# Tuning a nanobody against a YCII-related domain-containing protein

The target was a YCII-related domain-containing protein from a Verrucomicrobiota bacterium.

Target sequence: MLIVFSAVKSTDVYKDALARAKVHPAVIEALGSPITEGFLVSGNTNVNGAAGEANLSVPIAGPKGKGTIYAAARKSLGQWNYSGLVVEIANTHQRIDLLQRPAPTNSP

Starting nanobody, numbered sequentially rather than by an antibody scheme: EVQLQASGGGLVQAGGSLRLSCAASGSFFIFKSTAWYRQSPGKERELVAKSRDGETTYADSVKGRFTISNDAAKNTVDLQMNSLKPEDTAVYYCNAIVVRFDGGELEYDDVWGQGTQVTVSS

A model of the two together, with the target as the first chain:
Amino acid sequence: MLIVFSAVKSTDVYKDALARAKVHPAVIEALGSPITEGFLVSGNTNVNGAAGEANLSVPIAGPKGKGTIYAAARKSLGQWNYSGLVVEIANTHQRIDLLQRPAPTNSP
Amino acid sequence: EVQLQASGGGLVQAGGSLRLSCAASGSFFIFKSTAWYRQSPGKERELVAKSRDGETTYADSVKGRFTISNDAAKNTVDLQMNSLKPEDTAVYYCNAIVVRFDGGELEYDDVWGQGTQVTVSS
Repeated sequence: MLIVFSAVKSTDVYKDALARAKVHPAVIEALGSPITEGFLVSGNTNVNGAAGEANLSVPIAGPKGKGTIYAAARKSLGQWNYSGLVVEIANTHQRIDLLQRPAPTNSP
Repeated sequence: EVQLQASGGGLVQAGGSLRLSCAASGSFFIFKSTAWYRQSPGKERELVAKSRDGETTYADSVKGRFTISNDAAKNTVDLQMNSLKPEDTAVYYCNAIVVRFDGGELEYDDVWGQGTQVTVSS
């Protein structure tokens, strides 16, 4: 199945999920930098006025490897809120939860 | 829980076309991969078409005649079958690997639909 969803790529959920993945320290450690997104975004959205839901997968890659962003979000009162946001690294199957704070670094 | 229901089978003359649909029901899931398999009497189930991570593959016997696609509006995975031959007669099954969140954790499910009979007469 080959799907290119240009309307999905313009959504707040897509843009925010991608931005979070590109700056997350564990994602950068696993994939290297720069991190780029692929053309093929899969998923569904169902928006009904101020309510909605979105379930997306976004392929990403860096110099060290590939991964996928999985995002699930609900729109309530016009605002999107995540119920899940995870990057899975293709070759290690490592799962990086982007909704939890990364462990503190010892950087002042 | 995600469930798949295949439909669209039937009897068709050789050279004809059919479109199979695999309807997915359930909430908050993402297709990781989708596939159509078929099984003729006395043979093992064989892969016909698969889509995973934006890559599609087809069995050699169906290349150029069959197309796997997604219909986001209907939430279906379809198989367009053109230039049908008697050798395409089989029970067709849809399959998906789906990803969903359960309590904030990713869960993968391997889901199969019930078969739909396709019969191609000469």

All structures and binding outcomes here are computed predictions, untested by experiment.

## Step 1: S51T, L106A and Y108F

The predicted affinity of the S51T, L106A and Y108F variant came out ahead of the starting design, our first template.

In the binder's CDR3, Y108 had hydrogen-bonded to target Y70 and E88. F108 gave up those bonds and rested against target Y70, E88 and R95. Nearby, L106 had leaned on target Y70, V86 and R95, with a backbone hydrogen bond to R95, whereas A106 only grazed V86 and R95. In CDR2, S51 had bonded to the backbone of target M1, but T51 found no lasting partner.

The nanobody also shifted. Its K32, in CDR1, gained contact with target Y70 and a salt bridge to E88, while its F101 traded target A71 for S83. The new seating may have outweighed the lost bonds, though no single change can take the credit. All three were carried into the new template.

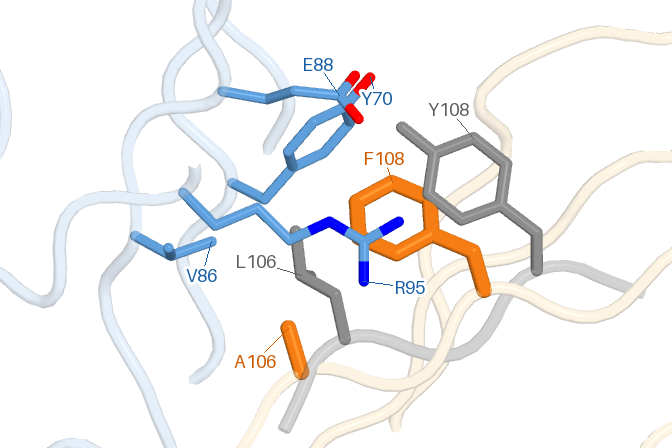
Y108F and L106A beside target Y70, V86, E88 and R95, with old side chains in gray, new ones in orange and target residues in blue. The close-ups each come from a single predicted structure, whose polar contacts are dashed; some don't hold up in repeat predictions, and the text doesn't count them.

## Step 2: F101Y

Following F101Y, the target was predicted to be bound far worse than by the template. F101, in the binder's CDR3, had lain across target Y70, A72, S83, G84 and V86, a largely nonpolar patch of strand surface. With tyrosine, the nanobody could not be placed reliably. The added hydroxyl may have lacked room, or been buried without a hydrogen-bond partner. The template kept F101.

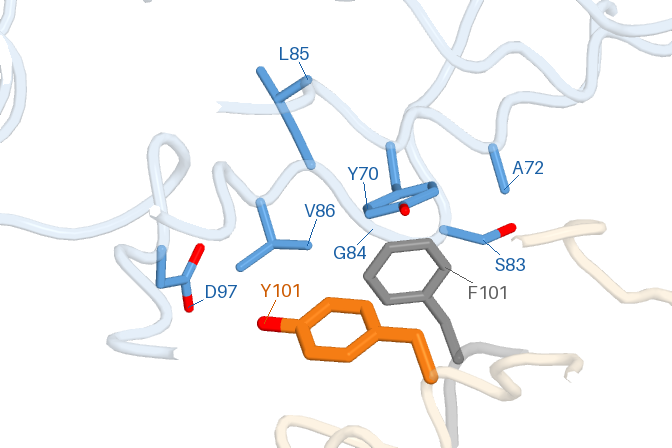
F101Y laid onto the template's pose, among target Y70, A72, S83, G84 and V86.

## Step 3: I30G, T51S and I97V

Together, I30G, T51S and I97V produced much looser predicted binding than the template. I30, in the binder's CDR1, had nestled against target N55, L56, S57 and Y70, while neither T51 in CDR2 nor I97 in CDR3 had a persistent contact. The variant had no dependable binding arrangement. Removing the isoleucine side chain seems the likeliest cause, but this step did not isolate it. None of the changes was kept.

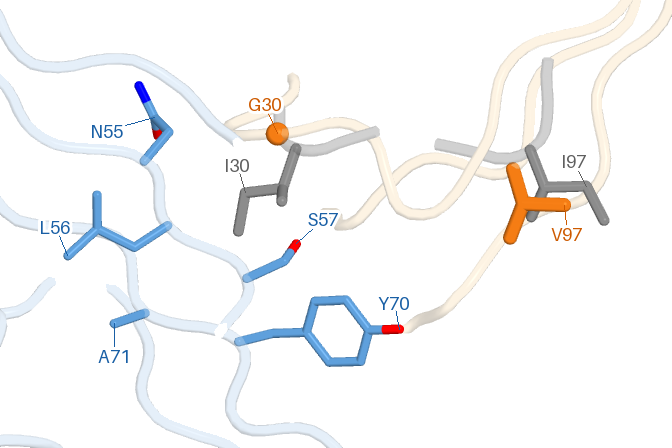
I30G and I97V, with target N55, L56, S57 and Y70.

## Step 4: F28Y

The takeaway for F28Y was that predicted binding held about steady. Either ring at this CDR1 position lay against target E53 and R74. Those charged neighbors probably left the new hydroxyl exposed to water, where it would cost little and add little. The template retained F28.

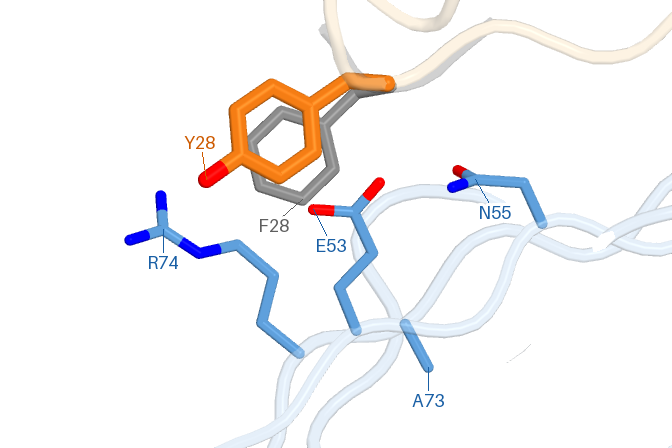
F28Y next to target E53 and R74.

## Step 5: F28Y, V99M and F101Q

Modelled affinity following F28Y, V99M and F101Q decreased sharply relative to the template. The binder's F28 had touched target E53 and R74, its V99 in CDR3 had touched Y70, and its F101 had covered the patch around G84 and V86. The new contacts were too uncertain to read.

Since F28Y alone was neutral, suspicion falls on the other two changes. Glutamine put a polar amide in place of a nonpolar ring, and the longer methionine may have crowded target Y70. The variant was dropped.

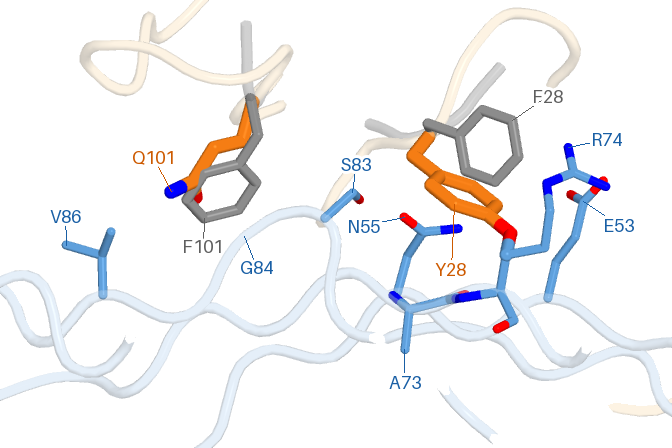
F101Q and F28Y, with target E53, R74, S83, G84 and V86.

## Step 6: G104S

The G104S mutant was expected to bind less avidly than the template. G104, in the binder's CDR3, had only brushed target S83 and D97. Serine did likewise and also skimmed target Q100, so the contacts do not explain the loss. Glycine allows backbone angles that other residues resist, and the loop may have relied on that freedom. G104 stayed.

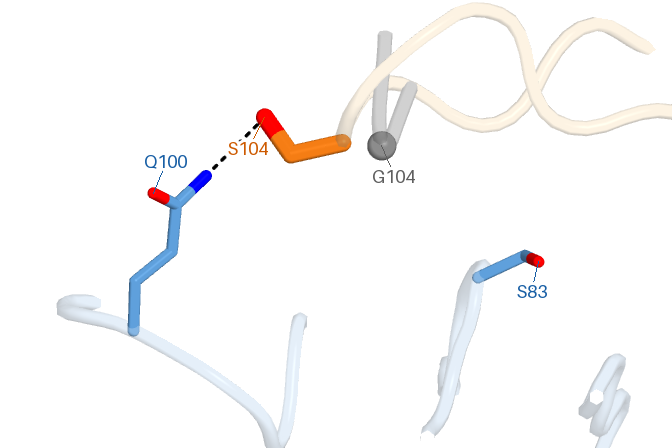
G104S near target S83 and Q100.

## Step 7: F108P

The computed affinity of the F108P variant came out far behind the template's. The binder's F108 had spanned target Y70, E88 and R95, and with proline no convincing complex emerged. Proline lacks the reach of an aromatic ring and constrains the backbone, so it may have both removed contact surface and distorted CDR3. The change was discarded.

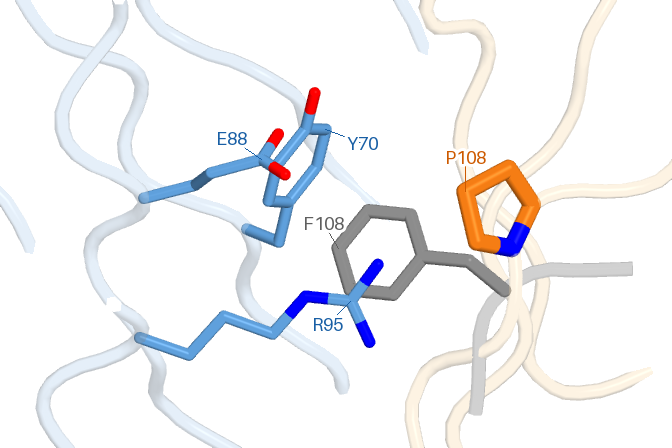
F108P facing target Y70, E88 and R95.

## Step 8: F101K

After F101K, the target was expected to be held much more weakly than by the template. The binder lost the ring that had covered target Y70, A72, S83, G84 and V86, and its placement became uncertain. Lysine has a greasy stem, but its charged tip is costly to bury, and none of those residues offers an opposite charge. As with tyrosine, the patch seemed to reject a polar group. The template was unchanged.

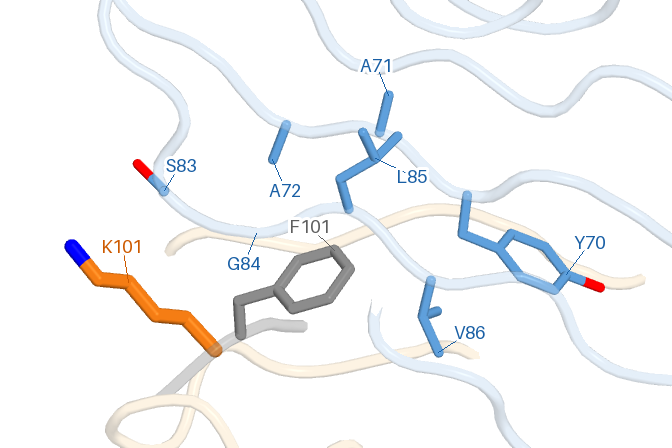
F101K laid onto the template's pose, with target Y70, A72, S83, G84 and V86.

## Step 9: F28Y, T51V and F101Q

Combining F28Y, T51V and F101Q gave far looser modelled binding than the template, with no trustworthy structure of the complex. The binder's F28, beside target E53 and R74, had already tolerated tyrosine, and its T51 had no regular contact to lose. That points to removal of the F101 ring from the patch around target V86, although glutamine was never tried alone. All three changes were left behind.

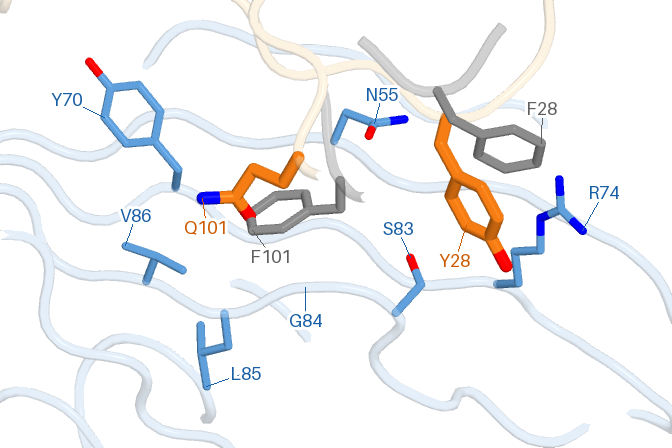
F101Q and F28Y, with target N55, Y70, R74, G84 and V86.

## Step 10: K32L, D53Y and F101L

For K32L, D53Y and F101L, the upshot was that predicted binding deteriorated badly. The binder's K32 had lain against target Y70 and paired with E88, a salt bridge that leucine cannot make. D53, in CDR2, had made only glancing contact with target T68 and Y70, and tyrosine added considerable bulk there. Leucine at binder position 101 remained nonpolar but lacked the flat face that had covered target G84 and its neighbors.

The variant settled into no clear position, and any of the three could have been responsible. None was retained.

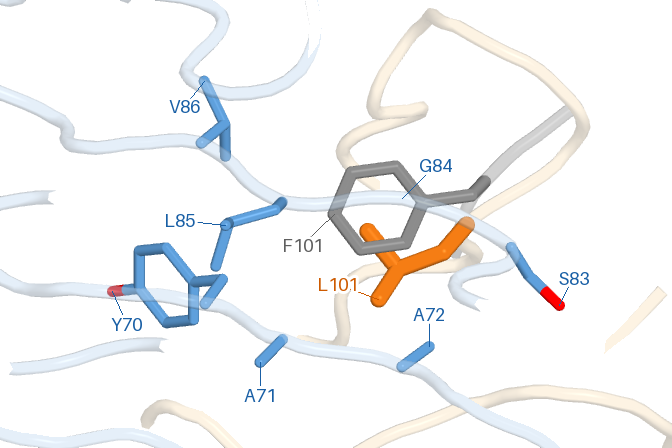
F101L laid onto the template's pose, beside target Y70, A72, G84 and V86.

## Step 11: I30N

Predicted affinity following I30N fell steeply from that of the template. The binder's I30 had fitted against target N55, L56, S57 and Y70, and asparagine left the docking unresolved. Although several of those target residues are polar, their carbon atoms and the tyrosine ring can form a seat for a hydrophobic side chain. A short amide probably filled it poorly. I30 remained.

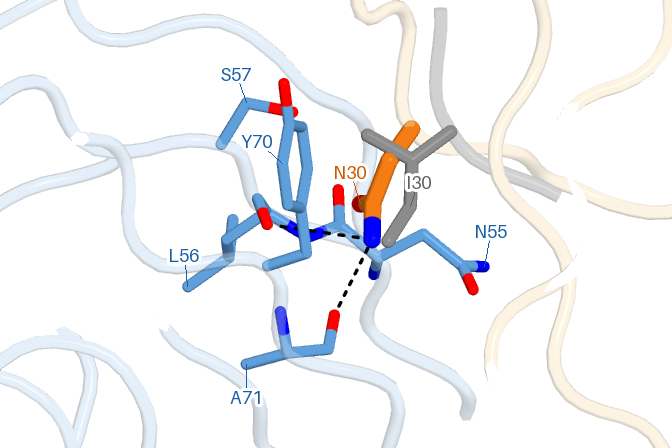
I30N among target N55, L56, S57 and Y70.

## Step 12: I30Q

The I30Q mutant was predicted to bind less avidly than the template. The binder's Q30 still touched target N55 and L56 and added a hydrogen bond to the N55 backbone, but it lost isoleucine's contacts with S57 and Y70. Binder F28 meanwhile picked up target N55, A72 and A73.

Glutamine's extra reach may explain why it suffered less than asparagine. Even so, the new bond and contacts apparently did not repay the lost nonpolar fit, and the template kept isoleucine.

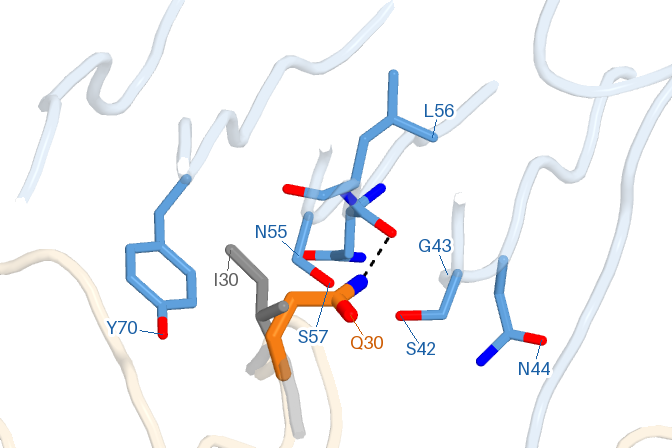
I30Q with target N55, L56, S57 and Y70.

## Step 13: G54Y

Set against the template, the G54Y variant came out ahead in predicted affinity. G54, in the binder's CDR2, had made no sustained contact. Y54 reached target L40, V41, S42, S57 and P59, and formed hydrogen bonds to both the backbones and side chains of S42 and S57.

Tyrosine seems well matched to this mixed surface, offering a ring to the leucine, valine and proline and a hydroxyl to the serines. The variant became the new template.

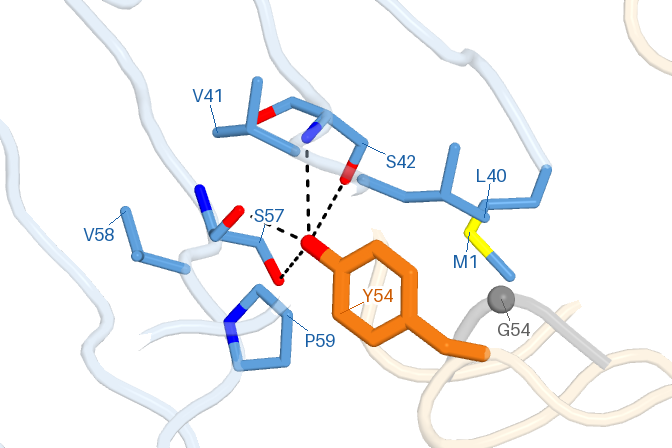
G54Y against target L40, V41, S42, S57 and P59.

## Step 14: F108R

Following F108R, the target was predicted to be bound far worse than by the new template. The binder's F108 had sat against target Y70, E88 and R95, and arginine yielded no credible arrangement. Target E88 might look like an inviting salt-bridge partner, but binder K32 already paired with it, and target R95 put another positive charge nearby. Repulsion may have compounded the loss of the ring, a loss shared with the proline variant. F108 stayed.

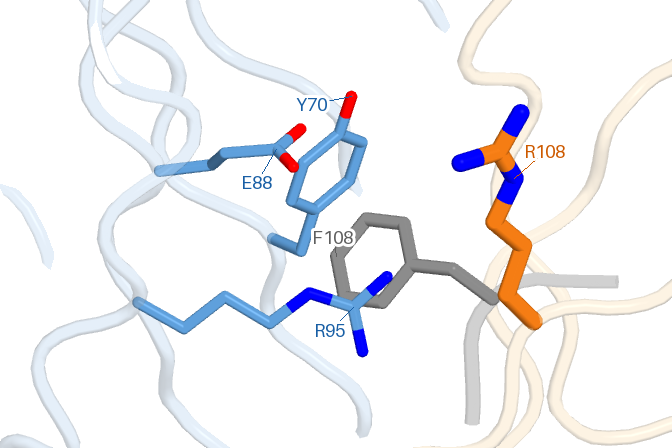
F108R beside target Y70, E88 and R95.

## Step 15: K32R, Y54G and F108R

K32R, Y54G and F108R together produced much looser computed binding than the template, and the new contacts could not be established. Y54G stripped away the binder's ring at target L40, S42, S57 and P59, while F108R repeated a change that had been severely damaging alone. K32R preserved the positive charge that had paired with target E88, but its own effect could not be judged in this company. The template stood.

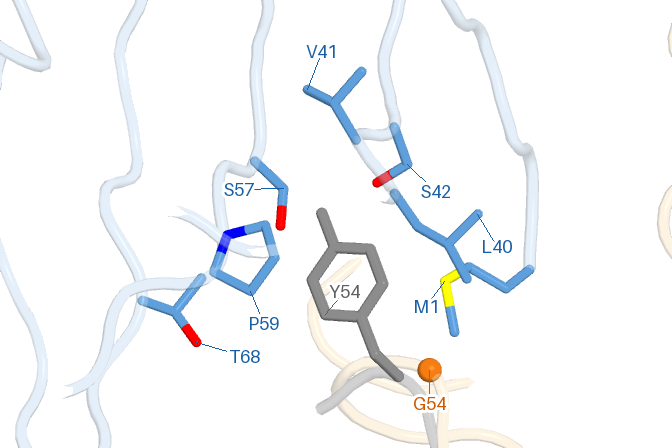
Y54G laid onto the template's pose, with target L40, V41, S42, S57 and P59.

## Step 16: I30L, Y54L and V99F

The takeaway for I30L, Y54L and V99F was a large deterioration in predicted binding. Leucine at binder position 30 altered the branching that had fitted target N55, L56, S57, Y70 and A71. At position 54 it had no hydroxyl to offer target S42 and S57, and F99 placed a large ring where a small valine had met target Y70.

With no well-defined complex, the blame cannot be divided, but simply keeping these positions hydrophobic was not enough. The changes were dropped.

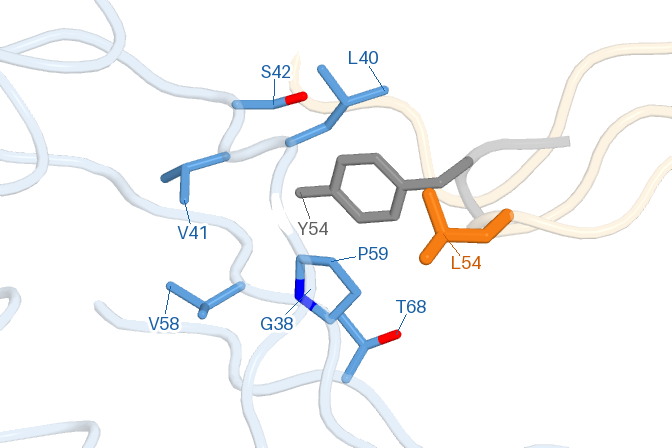
Y54L near target L40, V41, S42 and P59.

## Step 17: T51W

Predicted affinity following T51W increased over the template's. The binder's T51 had made no consistent contact, whereas the much larger tryptophan reached from CDR2 to target L2, in the N-terminal loop. Binder Y54 lost its hydrogen bond to the target's S42 side chain but kept the one to its backbone. The added hydrophobic contact plausibly outweighed that loss, and W51 was kept.

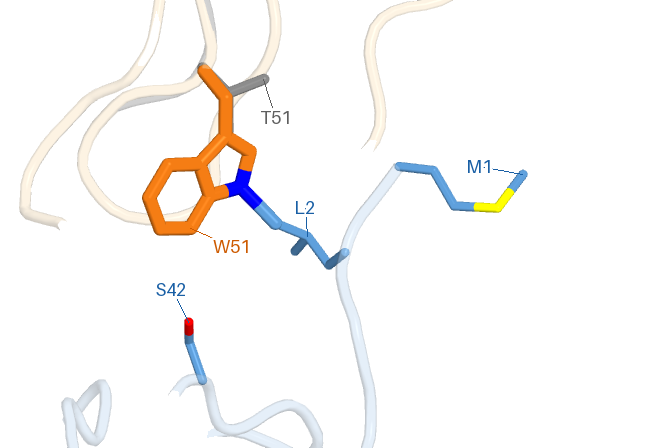
T51W with target M1, L2 and S42.

## The resulting design

The best design was the variant from step 17. It differed from the starting nanobody by S51W, G54Y, L106A and Y108F, and was predicted to bind far better, with a confidently modelled interface.

Final sequence: EVQLQASGGGLVQAGGSLRLSCAASGSFFIFKSTAWYRQSPGKERELVAKWRDYETTYADSVKGRFTISNDAAKNTVDLQMNSLKPEDTAVYYCNAIVVRFDGGEAEFDDVWGQGTQVTVSS

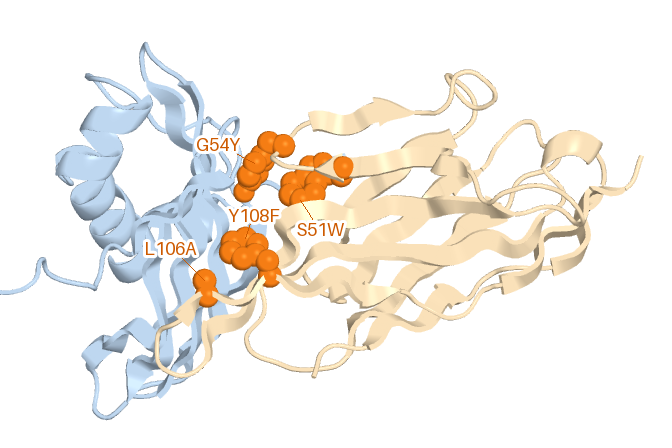
The whole final complex, with the target in pale blue, the binder in pale orange and side chains that differ from the start as orange spheres.

## What this target wants from a binder

The predictions favor a closely fitted, mostly nonpolar cluster around target Y70, made of binder I30, V99, F101 and F108. Isoleucine at 30 and phenylalanine at 101 and 108 have the clearest support, since every single change away from them lowered predicted binding. Valine at 99 and lysine at 32, which bridges to target E88, also look useful, though they were changed only in combinations.

Beyond that cluster, the predictions reward large aromatics in CDR2: tyrosine at 54 for the mixed surface around target S42, S57 and P59, and tryptophan at 51 for target L2. Binder position 28 accepts phenylalanine or tyrosine. The final model also paired binder E55 with target K66, set framework residues against target M1, I3 and F5, and left binder D53 near the like charge of target E88, but none of these features was tested separately.

The predictions argue against polar amides at binder position 30, a hydroxyl or positive charge at 101, proline or arginine at 108, and serine in place of G104. Overall, they favor preserving the snug fit around target Y70 while extending side chains from CDR2 positions that do not yet reach the target.